Scientist: The target is a zinc-dependent peptidase from Thermodesulfobacteriota: MFKAVSLVPLGSVRQDVIDAIAGGIYENLQLEVFFEEPASLPQEFFDPARGQFKADDLVTYFQQNIETRSRLKLGICEADLYAWDLNFVFGISILKQGTALLSYKRLDNKFYNLPPNDRLLYERAQKEALHELGHAIGLDHCEAPCVMHYSNSVMEVDVKPAKFCPECWRRLNLLLGRNLH

The starting design is a 71-residue minibinder: MLTLIIISSNGRFRFEAEYEDGKLKAKLFISKDGKGTLKPEREKELELTEEEKEKVYKVISAIRDELFKLK

Predicted structure:
Amino acid sequence: MFKAVSLVPLGSVRQDVIDAIAGGIYENLQLEVFFEEPASLPQEFFDPARGQFKADDLVTYFQQNIETRSRLKLGICEADLYAWDLNFVFGISILKQGTALLSYKRLDNKFYNLPPNDRLLYERAQKEALHELGHAIGLDHCEAPCVMHYSNSVMEVDVKPAKFCPECWRRLNLLLGRNLH
Amino acid sequence: MLTLIIISSNGRFRFEAEYEDGKLKAKLFISKDGKGTLKPEREKELELTEEEKEKVYKVISAIRDELFKLK
Repeated sequence: MFKAVSLVPLGSVRQDVIDAIAGGIYENLQLEVFFEEPASLPQEFFDPARGQFKADDLVTYFQQNIETRSRLKLGICEADLYAWDLNFVFGISILKQGTALLSYKRLDNKFYNLPPNDRLLYERAQKEALHELGHAIGLDHCEAPCVMHYSNSVMEVDVKPAKFCPECWRRLNLLLGRNLH
Repeated sequence: MLTLIIISSNGRFRFEAEYEDGKLKAKLFISKDGKGTLKPEREKELELTEEEKEKVYKVISAIRDELFKLK
């Protein structure tokens, strides 16, 4: 049963993005947040031809090697991620096992050569964090308007709500052992 | 039986592994058209290398050990 979230910066990470994510977790998951010490990104998972870290290797490494105050933990990086043979992922989780990570590289307007917009970055990062933590707690993808809806582009992140739909919220609370409305 | 499910936020990648009686069975679900893993376009039983099997077994074992600590 998870009672808090441990946030772990992986590599060089903007503190304002971490703070925004913590706020979103408190507001929308109603869990306490532990700010953990930063950890390195293991370079053995970096693919220089892509300029990306392999997320499926990184998330298993994170589960096994990074001890945190809560079993429910979210790794946060600016480095770009891919999984298997896909071009990229925003994040990845080990379902129901309390382990997830995200990258905000492709949530940042800078990636698209657009004017900086920190408010938009915070909103996007909050949605992605809630999505990954939902998976780590045990939720699957949702087809309703819901933060658990899958997103294939930053525009798809923008159109989904920063909230769990009523059914996903109910299931989330069952998984957390909570009786919330 | 012990299970490991790794899932990406874009719904295009899902890896499932089951470990039972000393045998590891793995499945990979990939969608390249962006429709997500809820209705996978492609499912295949994955032949893992010995190195890949060892990585999967280590993660499954770590999860099992954490569950014992919660007792």

Where does it sit?

Colleague: Its first strand pairs, backbone to backbone, with target S93 and L95. Binder S9, in the loop that follows, hydrogen-bonds to target G91, E128, H131, E132, H141 and S151. Binder F13 and L28 rest against target W84, and a binder helix meets target T60 and Q64. All structures and binding changes here are predicted, not measured.

Scientist: With the binder swaps I7→V, N10→D and L70→E, does it hold on any differently?

Colleague: Yes, its predicted hold weakens. Originally, I7 lies against target H135 and H141, N10 hydrogen-bonds to the target's F88 backbone, and L70 touches target R71. This candidate cannot be placed reliably, so the cause is unclear.

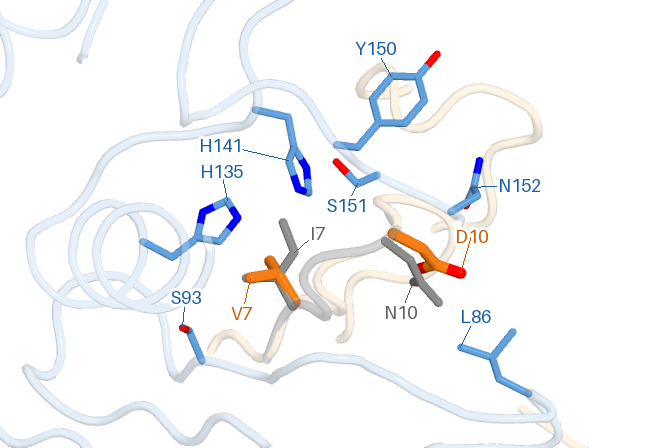
I7→V and N10→D near target H135, H141 and N152, with old side chains gray, new ones orange and target residues blue. The close-ups each come from a single predicted structure, whose polar contacts are dashed; a bond that most other predictions lack is treated as absent in the text.

Scientist: Do N10→M, F13→V and K35→F improve or spoil binding?

Colleague: They are predicted to spoil it badly. Binder F13 nestles among target D56, A83, W84 and I92. Valine may leave a gap there, though the other swaps could also matter.

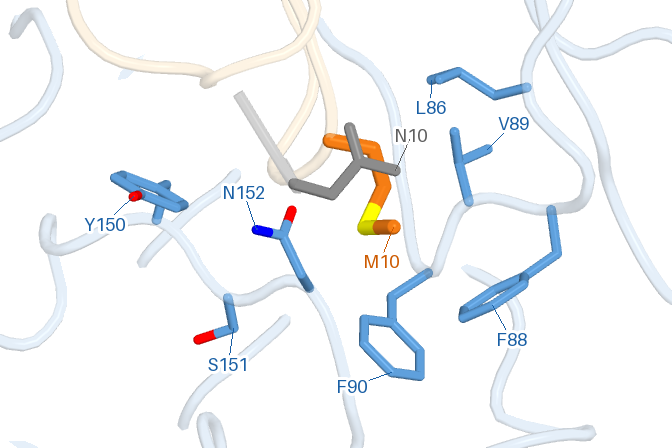
N10→M beside target F88 and N152.

Scientist: How does I5→L change affinity?

Colleague: It probably lowers it, by prediction. I5 meets target L95 through both backbone and side chain. The new arrangement is uncertain, but beta-branched isoleucine may support the paired strand better than leucine.

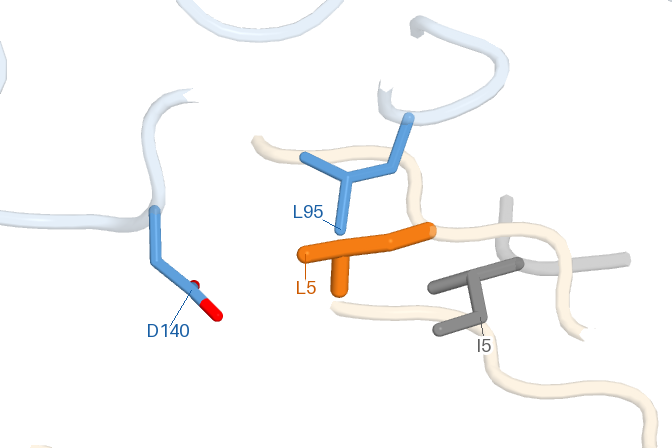
I5→L, overlaid on the earlier pose, near target L95 and D140.

Scientist: After S9→L, K35→V and K39→H, how well does it bind?

Colleague: Far less well, as modelled. Leucine lacks the hydroxyl that suits S9 to its place by target E128 and E132, which may explain the loss. Binder K35 uses its backbone to bond with target Y150, and K39 has no lasting contact.

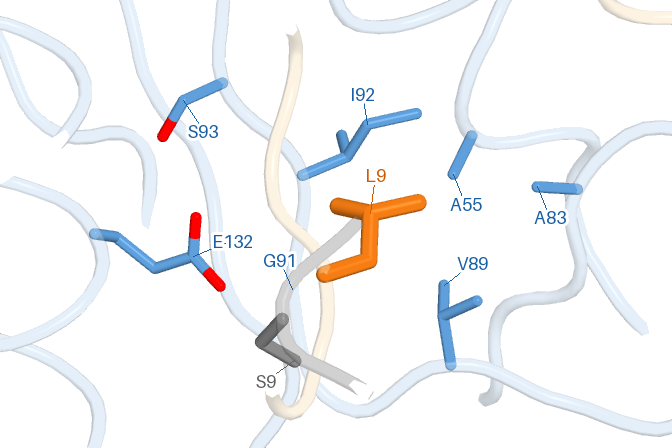
S9→L, overlaid on the earlier pose, near target G91 and E132.

Scientist: Is S8→T with R14→V and V59→I better or worse than the current lead?

Colleague: Much worse in predicted binding. Valine cannot keep R14's salt bridge to target D140. The other swaps add bulk against target V89, T60 and Q64, so lost charge and crowding are both plausible.

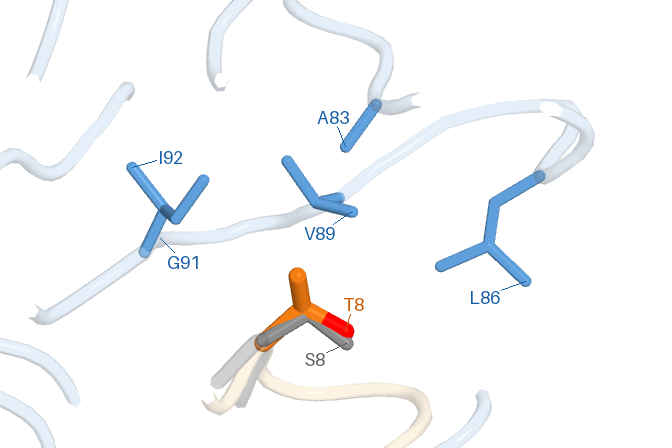
S8→T beside target V89 and I92.

Scientist: Does L38→H alter the hold?

Colleague: Yes, the computed hold loosens. L38 leans on target H141 and E143, and a more polar, rigid ring may fit there less comfortably.

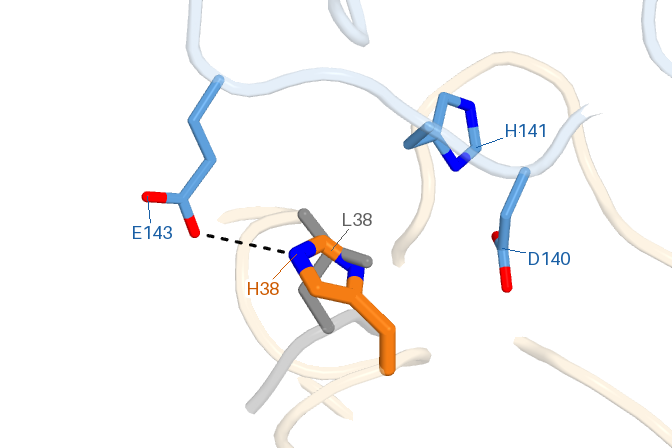
L38→H near target H141 and E143.

Scientist: Do I7→Y, N10→G and K44→Y tend to help or harm?

Colleague: They greatly harm predicted binding. Tyrosine at binder position 7 may crowd target H135 and H141, while glycine removes the side chain beside target N152. Binder K44 has no regular partner on the target.

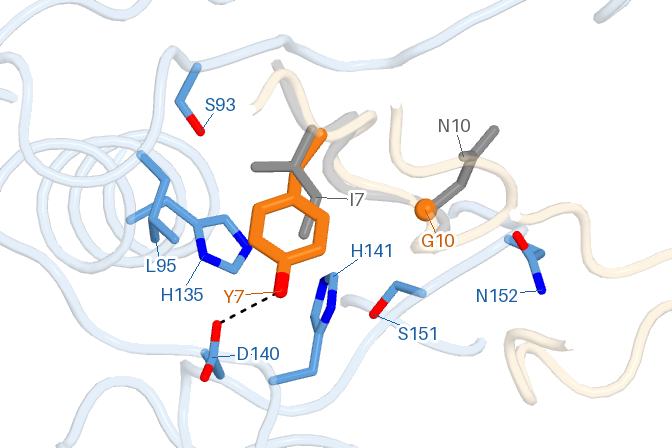
I7→Y and N10→G near target H135, H141 and N152.

Scientist: What do S9→T, N10→D and L28→E do to affinity?

Colleague: Expected affinity falls sharply. Threonine adds a methyl within S9's polar network, aspartate adds charge next door, and glutamate replaces a hydrophobic contact with target W84. Any could be responsible.

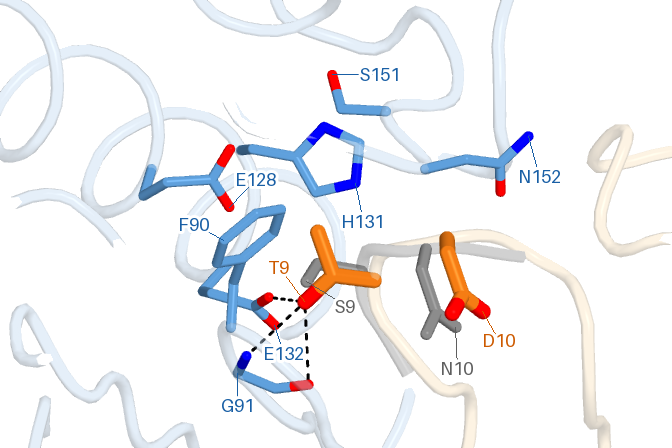
S9→T and N10→D near target E128, E132 and N152.

Scientist: After L4→Y, L28→I and F68→Q, how well does it bind?

Colleague: Far better, by prediction, making this candidate the current lead. L4 only grazes target I94, whereas Y4 rests on it and hydrogen-bonds to target T60. I28 keeps the contact with target W84. Unlike F68, which has no steady partner, Q68 touches that tryptophan and hydrogen-bonds to target K54.

Binder R42 also reaches target W84, and binder R64 gains a salt bridge to target D57 and a hydrogen bond to T60. Binder S9, V59 and I63 lose contacts with target S151, T60 and Q97, respectively. The new polar bonds may outweigh those losses, but no single swap can take the credit.

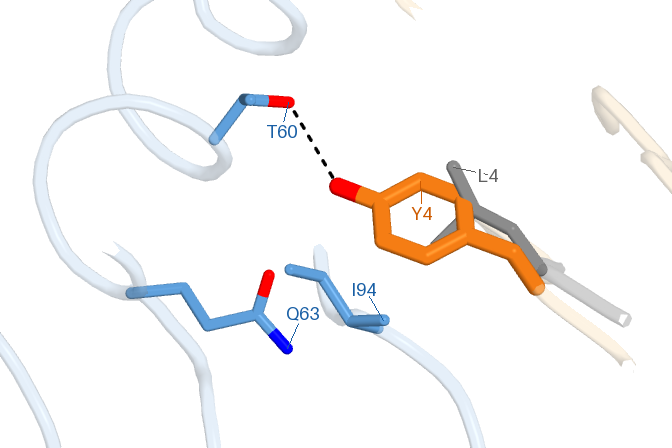
L4→Y among target T60, Q63 and I94.

Scientist: Do I5→K, S9→M and Y57→L leave it better or worse?

Colleague: Far worse, as computed. Lysine brings charge beside hydrophobic target L95, and methionine replaces the small hydroxyl near target E128 and E132, both plausible costs. Binder Y57 merely brushes target Q64.

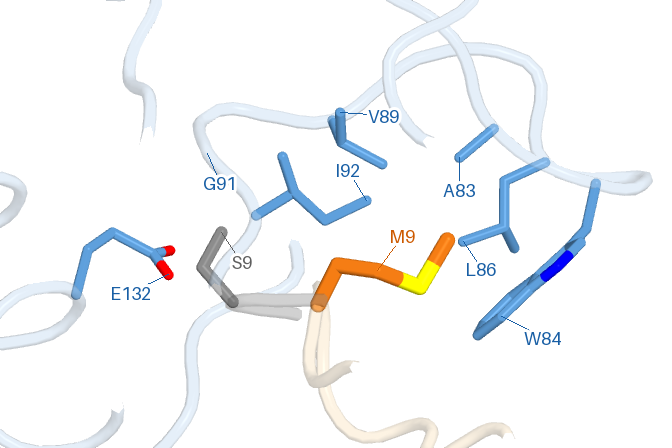
S9→M near target G91 and E132.

Scientist: With Y57→L alone, does it hold on differently?

Colleague: Not really; predicted binding is about the same, and the swap is not kept. Leucine also just brushes target Q64, though binder Y4 gains a hydrogen bond to target Q63. That points to I5→K, S9→M or both for the previous loss.

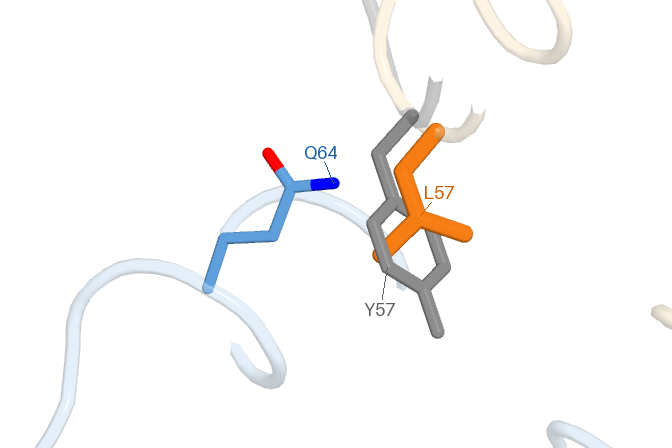
Y57→L beside target Q64.

Scientist: Do Y4→W, I7→S and Q68→D improve or spoil binding?

Colleague: They severely spoil modelled binding. Tryptophan lacks Y4's hydroxyl for target T60, serine offers little surface to target H135, and aspartate may fall short of target K54 and W84. Without a dependable structure, these remain possibilities.

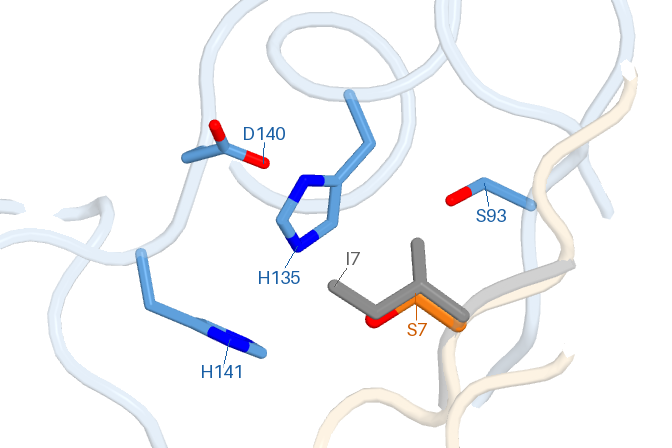
I7→S near target S93, H135 and H141.

Scientist: How do I7→V, S61→N and D65→N change affinity?

Colleague: They raise predicted affinity, and all join the current lead. V7 keeps the backbone bond to target S93 and the contact with H135, but loses H141. N61 settles against target T60, which S61 hardly reaches. Binder D65 sits near the like charge of target D57, whereas N65 hydrogen-bonds to target D57 and K54. Binder Y4 also bonds to target Q63. Relief of repulsion is a likely contributor, though it is not isolated.

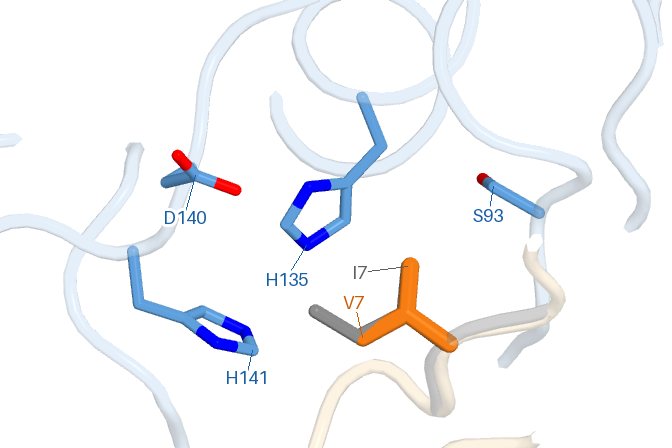
I7→V near target S93, H135 and H141.

Scientist: After I6→K, how well does it bind?

Colleague: Far less well, the prediction says. I6 lies against target V59 and I92, a hydrophobic patch where burying a charge is probably costly.

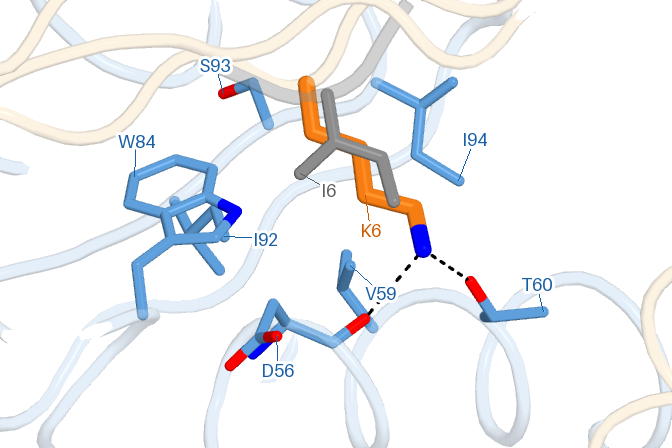
I6→K near target V59 and I92.

Scientist: Is V7→L with K35→W and L67→R better or worse?

Colleague: Much worse in computed binding. Leucine may suit the pairing with target S93 less well than valine. The other swaps put bulk near target Y150 and charge near target W84, so the blame is unresolved.

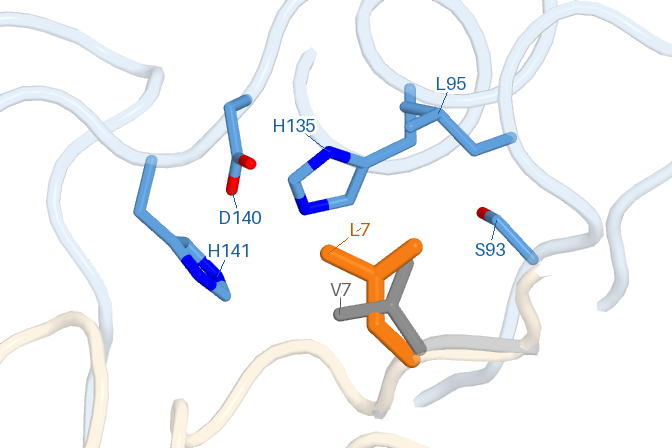
V7→L near target S93 and H135.

Scientist: Does P40→L change the hold?

Colleague: Yes, it is predicted to hold on better and becomes the current lead. Neither residue steadily touches the target, so direct contact doesn't explain it. Elsewhere, binder Y4 now meets target Q97, and binder E41 meets target W84. Removing proline restores a backbone NH and may let the fourth strand settle.

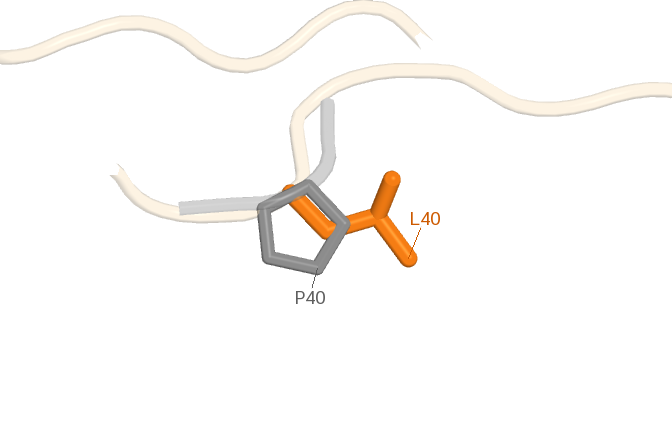
P40→L, with no target residue close enough to draw.

Scientist: Do I5→M, S8→H and G36→Y help or spoil binding?

Colleague: They are expected to spoil it badly. Methionine removes the branching beside target L95, histidine may crowd target V89, and tyrosine replaces a flexible glycine skimming target Y150. Their effects cannot be separated.

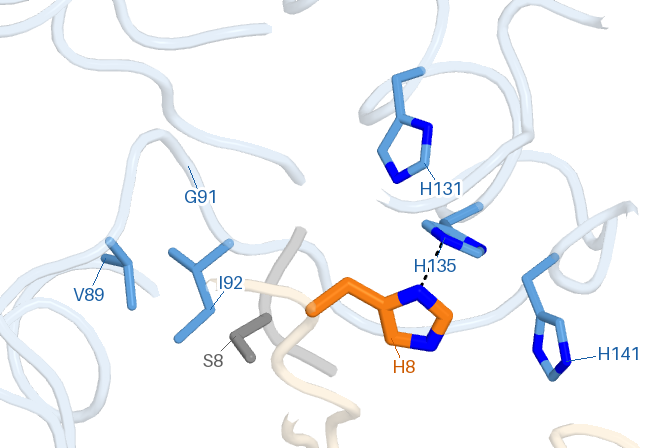
S8→H near target V89 and G91.

Scientist: Which candidate is best overall?

Colleague: The one carrying L4→Y, I7→V, L28→I, P40→L, S61→N, D65→N and F68→Q. Its interface is confidently modelled, and its predicted binding is far better than the start's: MLTYIIVSSNGRFRFEAEYEDGKLKAKIFISKDGKGTLKLEREKELELTEEEKEKVYKVINAIRNELQKLK

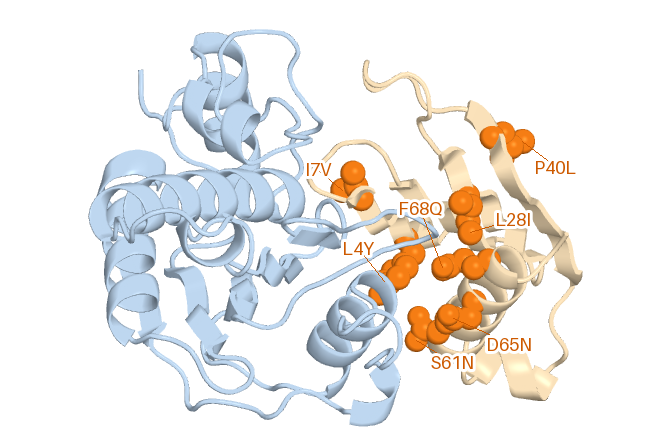
The final complex, with the target pale blue, the binder pale orange and changed side chains as orange spheres.

Scientist: What does this target want from a binder?

Colleague: The predictions favor a strand paired with target S93 and L95, with beta-branched hydrophobic residues at binder positions 5 to 7. Small, polar S8, S9 and N10 follow, with S9 reaching the target's glutamates and histidines. Binder F13 and I28 give target W84 a nonpolar surface, and binder R14 complements target D140.

Around the target's helix, they favor side chains that can hydrogen-bond: binder Y4 toward target Q63, and binder R64, N65 and Q68 toward target K54, D56 and D57. Away from the interface, they prefer leucine to proline at binder position 40.

They disfavor leucine at binder position 5, lysine at 6 and histidine at 38. Less certainly, because those swaps come in groups, they argue against larger residues at 8 and 9, and against an acidic side chain facing target D57.